# Substitutions in a minibinder against a Tremellomycetes thioesterase domain-containing protein

The target is a thioesterase domain-containing protein from Tremellomycetes.

Target sequence: MACLRFLDKCWQTTLAKGGHDRNVLSSLRLLEARPGYLRGVFKIGGKHLNNHNTIHGGVILSLTDTITSLSLSTHGISAPTGVSVNISTEFVRPGGIDGSDLIIVGRVEQLGRTLAYTRCEFYTPPAPPAPPPVQTTTTTDTSASTPDGAGAGEVGLGLGKLVAYGSQTKFMGGAKPILRFSKDGEDEIPLEEQK

Starting binder sequence: SELREQLRFAIQWYKALRQKFKNNVKNLKAQIKEAKRQGGKAAKFQLKVLKLRLKFAPKENKHILEAKLEDIQELREAIAS

Here is the predicted structure of the unmutated complex.
């Protein structure tokens, strides 16, 4: 899981700086990463709520920025991953209450030398599996952890309903990969193998 | 009755969102036209940004609208059962 380890390092470096991400988004955990793809989970707490006692739209906007920026690191670019030019979020469904989780999927749609276009999707967690008839082994989450290589993180991992959709355009400013990863994100690939 | 009211709101939301997305595409195209007219370094950079946003807008719009169509379909099925 080389890609995920690199992203965790980038995220921990960001948190260590003690800014906005640390103060507001520290419950974000990264679950899966491969080139162009990132999946995380965010725990909603009391400090994240709006006056309706659901997750504040500003928190979702902050997560849009952070997740789409971290998604660029799946291509081996260390933080900082450029400068925000545009951040956009469409609120689609209610985002959740205190104690709820949001599943967030980040994607790199295009990565050029000057500009990158990224997006993210916010989902409710999947509905809990129906209580199995006297099966205790299904608690290992086999359906969610049975990766079909093509479906991992996008289709086969049990996303709930779409809550919000975000995108970001970034000026890369010469930000360059310092390493690369295999297609499944498991192995680091030396940069000199590609011309 | 309550499901039918929810269905009515879901349809209205979908229609409003669809129109918003059509207008957003029109606005992006208008901004691209204006950036081409202005010229210069700043306009050239802005043009690249606007073209990227326009390029991916159909995919994004479709994904969001499909989520709202799911809500509508679930309500129709609940009413029909």
């Amino acid at each position: 899981m080389a890609c995920l380890r690199f992203l965790d390092k980038c995220w921990q470096t960001t948190l260590a700086k003690g800014g906005h991400d640390r103060n507001v988004l520290s419950s974000l955990r990264l679950l899966e990463a491969r080139p162009g793809y990132l999946r995380g989970v965010f725990k909603i707490g009391g400090k994240h709520l709006n006056n309706h006692n659901t997750i504040h739209g500003g928190v979702i906007l902050s997560l849009t920025d952070t997740i789409t920026s971290l998604s660029l690191s799946t291509h081996g670019i260390s933080a900082p991953t450029g400068v925000s030019v545009n951040i956009s979020t469409e609120f689609v469904r209610p985002g959740g209450i205190d104690g709820s989780d949001l599943i967030i999927v980040g994607r790199v749609e295009q990565l050029g030398r000057t500009l990158a276009y990224t997006r993210c999707e916010f989902y409710t967690p999947p509905a809990p599996p129906a209580p199995p008839p006297v099966q205790t082994t299904t608690t290992t989450d086999t359906s969610a952890s049975t990766p079909d290589g093509a479906g991992a993180g996008e289709v086969g991992l049990g996303l709930g309903k779409l809550v919000a959709y975000g995108s970001q355009t970034k000026f890369m400013g010469g930000a360059k990969p310092i390493l690369r990863f295999s297609k499944d994100g498991e192995d680091e690939i030396p940069l000199e193998e590609q011309k | 009755s309550e499901l039918r009211e929810q269905l009515r709101f879901a349809i209205q939301w979908y229609k409003a969102l669809r129109q918003k997305f059509k207008n957003n595409v029109k606005n992006l195209k208008a901004q691209i036209k204006e950036a081409k007219r202005q010229g210069g370094k700043a306009a050239k950079f802005q043009l690249k940004v606007l073209k990227l946003r326009l390029k991916f807008a159909p995919k994004e719009n479709k994904h969001i609208l499909e989520a709202k169509l799911e809500d509508i379909q679930e309500l129709r099925e609940a009413i029909a059962s």

All structures and effects on binding described here are computational judgements of a predicted interface, not measurements.

## The strands around target E90 and Y165

With F21W, V49I, E60L and E74D introduced in the first trial, predicted affinity falls sharply. Binder W21, I49 and D74 keep their predecessors' partners, but L60 cannot preserve the hydrogen bond to target Y117. That loss may contribute, and the starting sequence remains the working design.

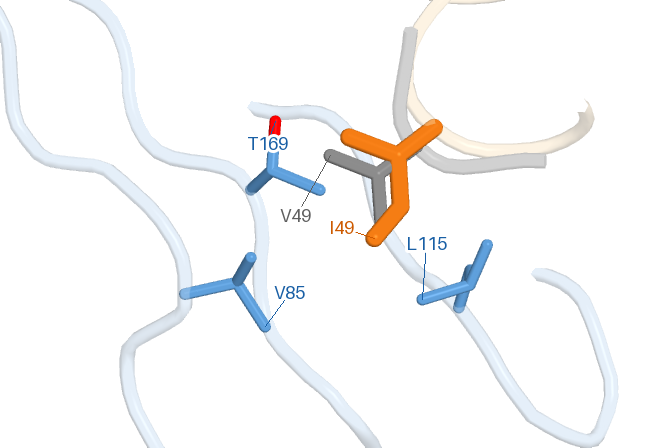
V49I beside target V85, L115 and T169, with the old side chain gray, the new one orange and target residues blue. Each close-up shows one of several predicted models, with close polar atoms joined by dashes; the discussion ignores those that don't recur across predictions.

Consider next L17F, K59Q and E60R, which together improve predicted binding. Binder R60 trades the hydrogen bond to target Y117 for a salt bridge with E90, plausibly suiting that acidic neighbour better than glutamate does. Binder Q59 gives up a salt bridge with target E109 but hydrogen-bonds to R119, while binder F17 still rests against target E90. All three substitutions enter the working design.

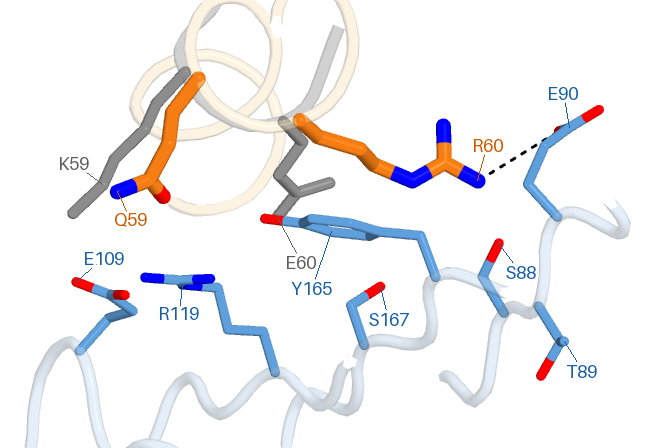
E60R and K59Q among target E90, E109, R119 and Y165.

The variant carrying K55R, F56H, I64V and D71L is predicted to bind less strongly than the working design. Binder L71 touches target R93 without pairing with its charge, and the shorter V64 no longer reaches target V92. Binder R60 also loses its salt bridge, so several causes are plausible.

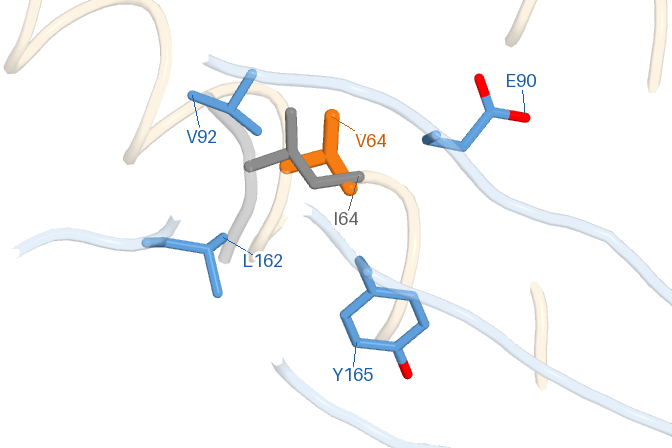
I64V beside target E90, V92, L162 and Y165.

Predicted affinity after R53H, Q59K, R60E and A67H stands below that of the working design. Binder E60 recovers the hydrogen bond to target Y117 at the expense of the E90 salt bridge, and binder H67 lacks alanine's backbone hydrogen bond to target R93. A new bond from binder H53 to target T169 apparently does not compensate.

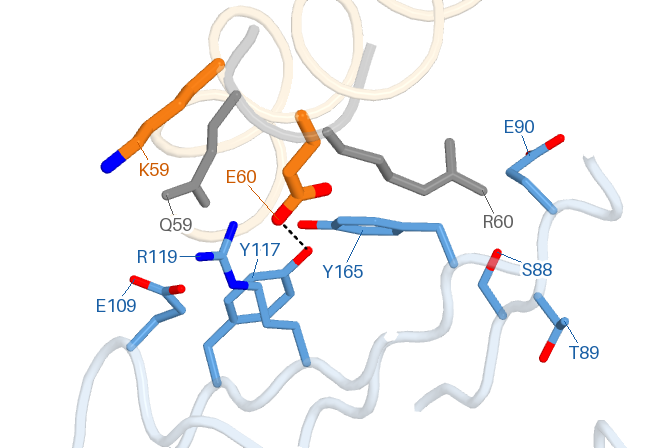
R60E and Q59K among target E90, E109, Y117 and R119.

Together, F56I, I64E and E70G strongly disfavor modelled binding. The binder cannot be placed reliably, so any explanation rests on its former contacts. Binder I64 lay against target E90, V92 and Y165, where a glutamate would probably meet both repulsion and partial burial.

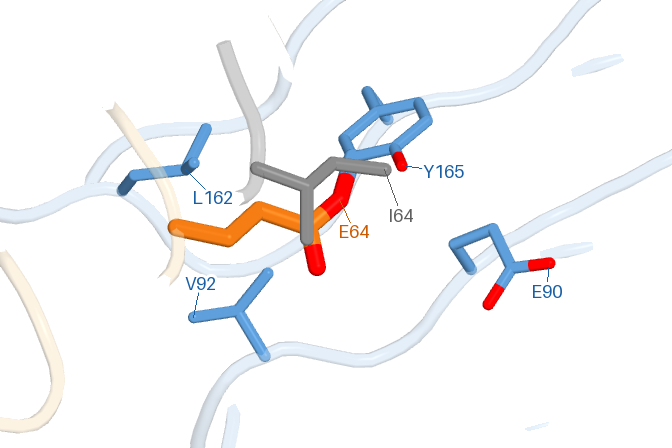
I64E with target E90, V92, L162 and Y165.

## The patch at target L115 and the charged surface beyond

With F21Y, V49T, L52M and R53P, interaction with the target is expected to be about unchanged. Binder M52 preserves leucine's packing against target Q110, L115 and Y117, while binder T49 retains only L115 and binder Y21 has no stable partner. New contacts, including binder P53 against target Y117, may offset the losses. The substitutions are not carried forward.

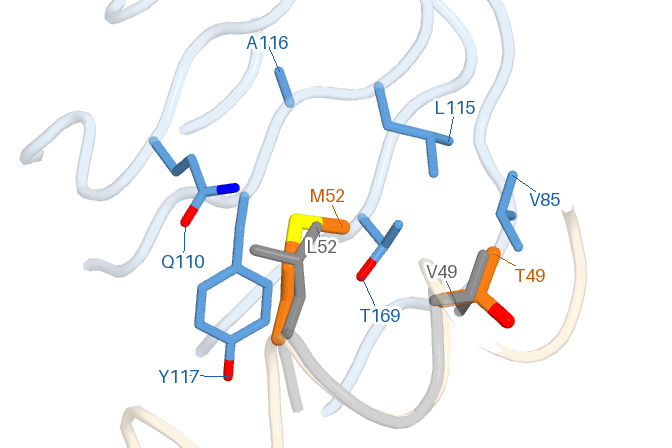
L52M and V49T beside target V85, Q110, L115 and Y117.

With Q59K, R60D and A67H introduced, computed affinity drops steeply. Binder D60 hydrogen-bonds to target Y117 and Y165 but cannot pair with E90, and binder H67 again lacks the backbone bond to target R93. Hydrogen bonds to the tyrosines seem a poor exchange for these interactions.

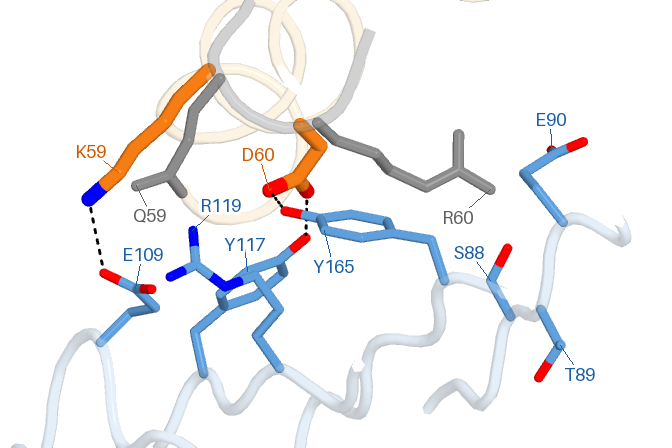
R60D and Q59K among target E90, E109, Y117 and Y165.

Consider F45L, R60N, A67G and E74I, which greatly worsen predicted binding and leave the binder's placement uncertain. They remove the charges that paired with target E90 and K161, along with the ring that covered target L115 and F171. Glycine may also loosen the binder's second helix.

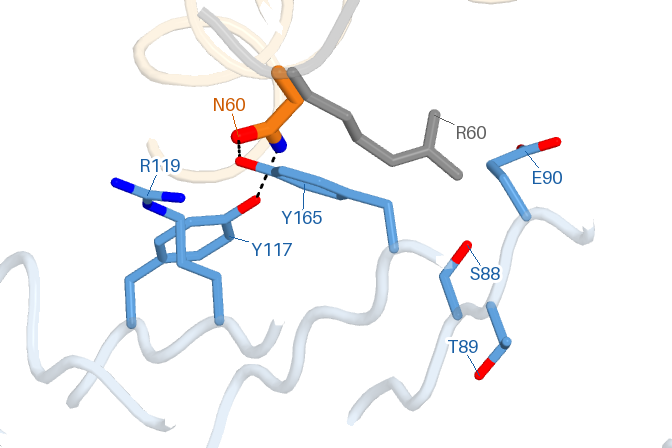
R60N with target E90, Y117, R119 and Y165.

The L52H, Q59V, H63R and I64E variant is predicted to bind far less strongly than the working design. No dependable arrangement of the complex emerges. Binder L52 and I64 previously supplied nonpolar packing against target L115 and Y165, respectively, which polar replacements may reproduce poorly.

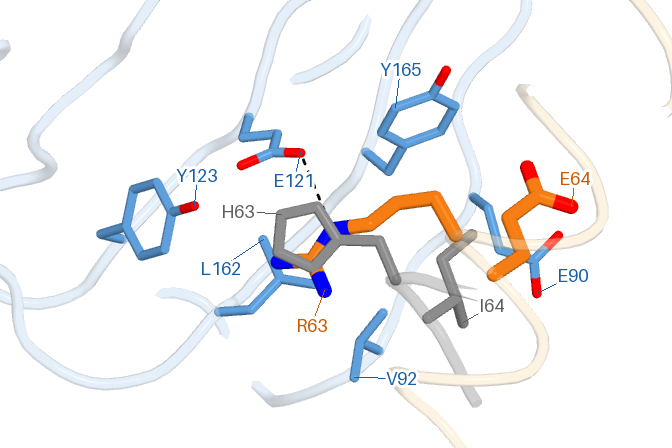
H63R and I64E with target E90, V92, E121 and Y165.

Modelled affinity after Q59R, R60A and E74Y lies below that of the working design. Binder R59 pairs with target E109, although it approaches the like charge of R119. Meanwhile, binder A60 and Y74 forfeit the salt bridges to target E90 and K161, probably outweighing that gain.

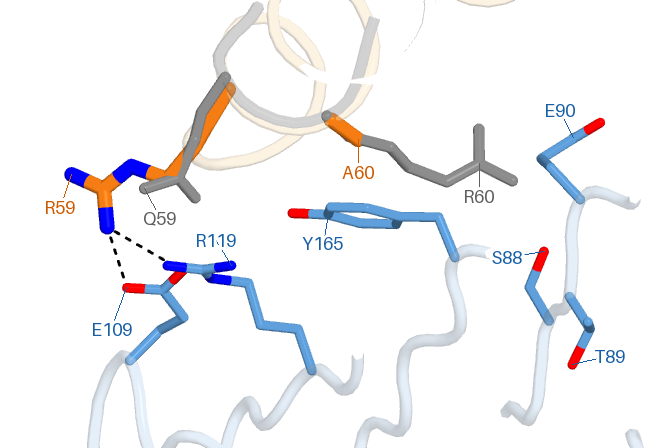
Q59R and R60A among target E90, E109, R119 and Y165.

The combination of R53V, D71G and E74D disfavors predicted binding. Binder V53 only grazes target N86, where arginine had packed, and binder G71 loses the salt bridge to target R93. Because binder D74 still pairs with target K161, the other substitutions are the likelier causes.

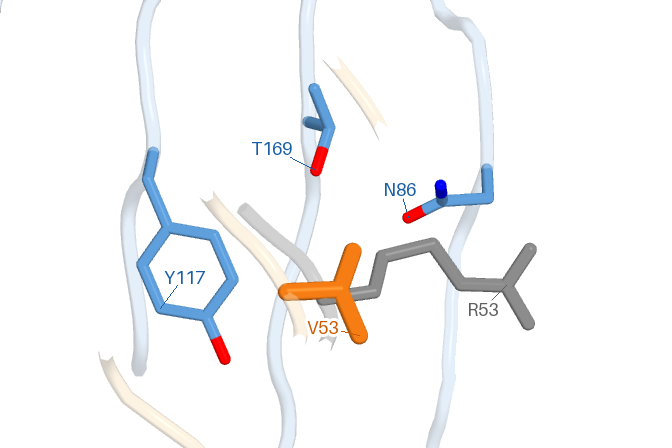
R53V beside target N86, Y117 and T169.

## The surfaces around target Y117 and E121

With K55R, F56V and R60L, interaction is expected to be strongly disfavored, and the binder's position becomes uncertain. Valine is probably too small to replace a ring spanning target E109, Q110 and Y117, while leucine offers no charge to target E90.

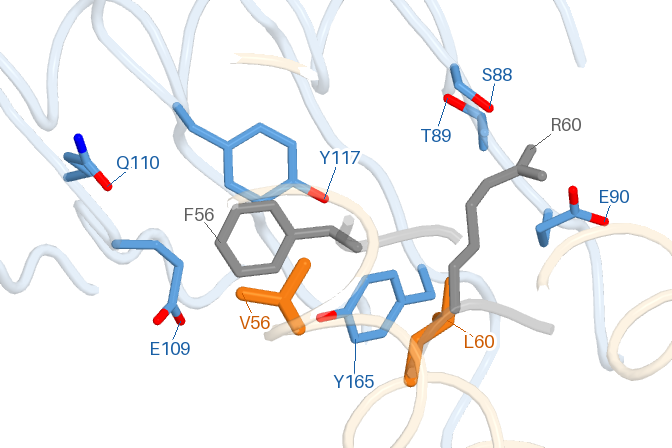
F56V and R60L with target E90, E109, Q110 and Y117.

With F21H, R53L and F56S introduced, predicted affinity falls a long way. Binder S56 hydrogen-bonds to target Y117 but loses the packing against E109 and Q110, again suggesting that a broad ring matters here. Binder H21 and L53 also lose their predecessors' contacts with target E90 and N86.

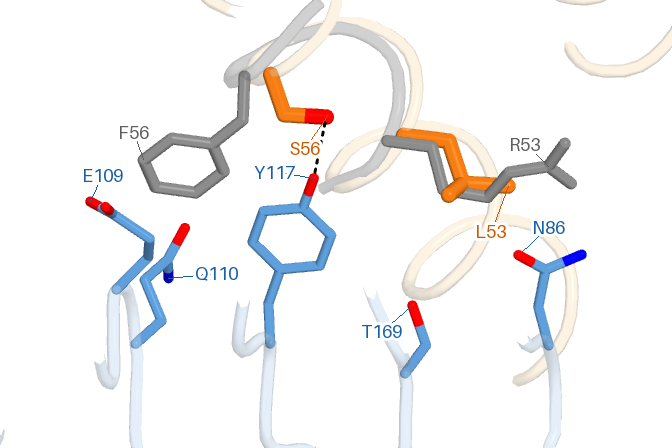
F56S and R53L among target N86, E109, Q110 and Y117.

Consider V49M, R60T and H63K, which weaken modelled binding. Binder K63 gains a salt bridge to target E121 and a hydrogen bond to Y123. However, binder T60 loses the pairing with target E90, and binder M49 keeps target V85 while leaving L115 and T169. Added polar contacts evidently do not guarantee a better design.

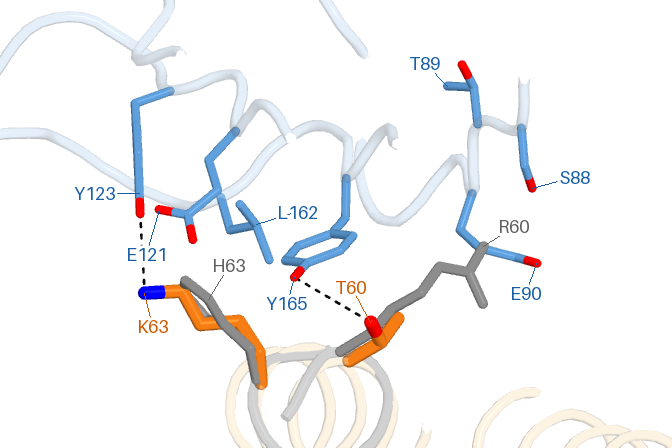
H63K and R60T among target E90, E121, Y123 and Y165.

The V49I, L52I, F56W and A67L variant is computed to bind much less strongly than the working design. Most packing survives, and binder W56 adds a hydrogen bond to target Q110. Binder L67 lacks the backbone bond to target R93, and binder F45 leaves target L115, but the contacts do not readily explain so large a decline.

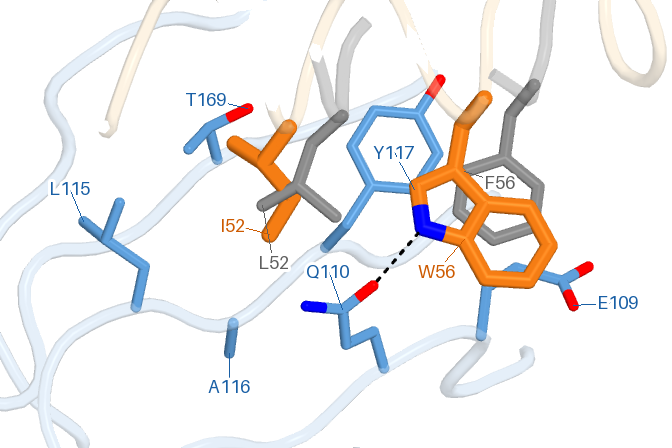
L52I and F56W beside target E109, Q110, L115 and Y117.

Predicted affinity after K55R, I64L and E74K stands far below that of the working design. Binder R55 and L64 keep the same partners, whereas the charge reversal at position 74 abolishes the salt bridge to target K161. That is the most visible candidate, although leucine's different shape may also matter.

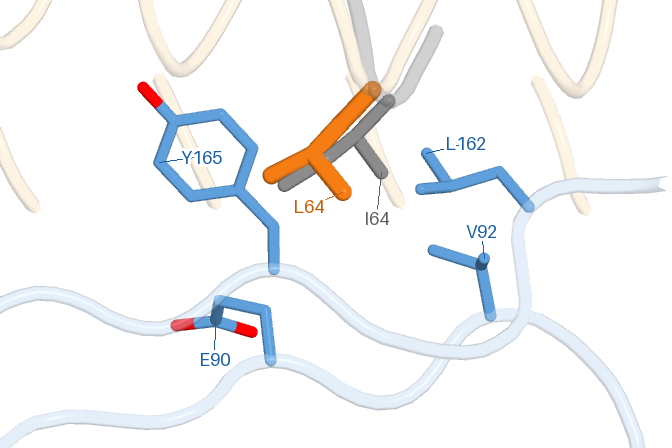
I64L beside target E90, V92, L162 and Y165.

Together, N24R, K48A, Q59K and H63I favor predicted binding. Binder I63 keeps only target Y165 among histidine's partners, perhaps offering that ring a better nonpolar surface. Binder K59 regains the salt bridge to target E109 despite nearby R119, while binder R24 and A48 merely brush the target. The contacts single out no cause, and all four substitutions join the working design.

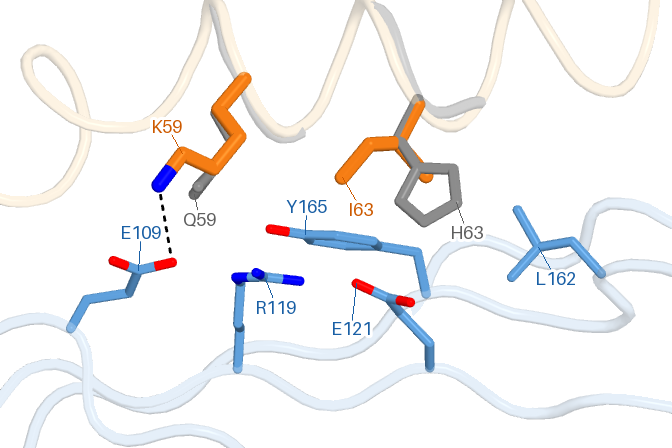
H63I and Q59K near target E109, R119, E121 and Y165, with the old binder laid onto the new pose.

With L52I, K59R and A67V, interaction is expected to be disfavored. Binder I52 loses target L115, and binder V67 gains packing against target V92 but gives up the backbone bond to R93. Binder R59 retains the salt bridge, so the branched residues, which also suit helices less well, are the more plausible causes.

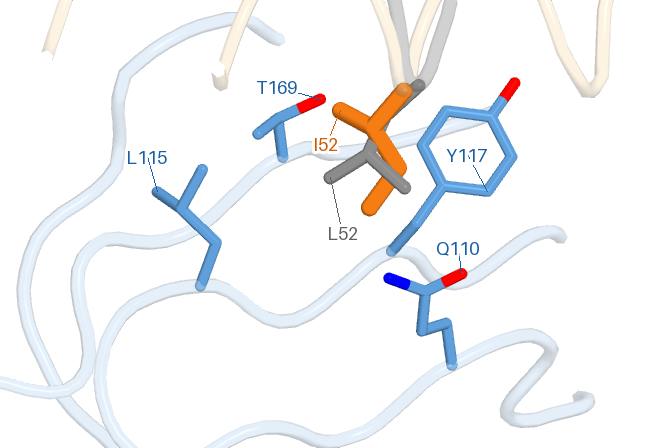
L52I beside target Q110, L115, Y117 and T169.

## The interface as a whole

The best design carries L17F, N24R, K48A, E60R and H63I, with lysine restored at position 59, and is predicted to bind far better than the starting binder.

Final binder sequence: SELREQLRFAIQWYKAFRQKFKNRVKNLKAQIKEAKRQGGKAAKFQLAVLKLRLKFAPKRNKIILEAKLEDIQELREAIAS

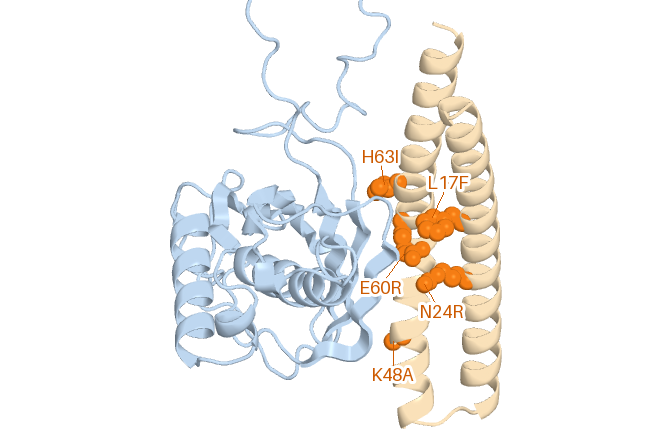
The final complex, with the target pale blue, the binder pale orange and side chains that differ from the start as orange spheres.

The predictions favor a binder whose second helix combines nonpolar packing with complementary charges. Binder F45, V49 and L52 cover the patch around target L115, binder F56 spans target E109, Q110 and Y117, and binder I63 and I64 rest against target Y165. Positive binder residues K20 and R60 meet target E90, while acidic E70, D71 and E74 meet the target's loop residues R93 and K161. Binder position 59 appears to accept lysine or glutamine, and among the residues tried at 67, only alanine shows the backbone bond to target R93.

Because substitutions always come in groups, these individual preferences remain inferences. Even so, every trial replacing binder F56, R60, I64 or A67 fares worse, as does every trial altering the acidic residues at 70, 71 or 74. The predictions therefore favor keeping those side chains, and avoiding a smaller residue at 56, an acidic or neutral one at 60, a charge at 64 and added bulk at 67.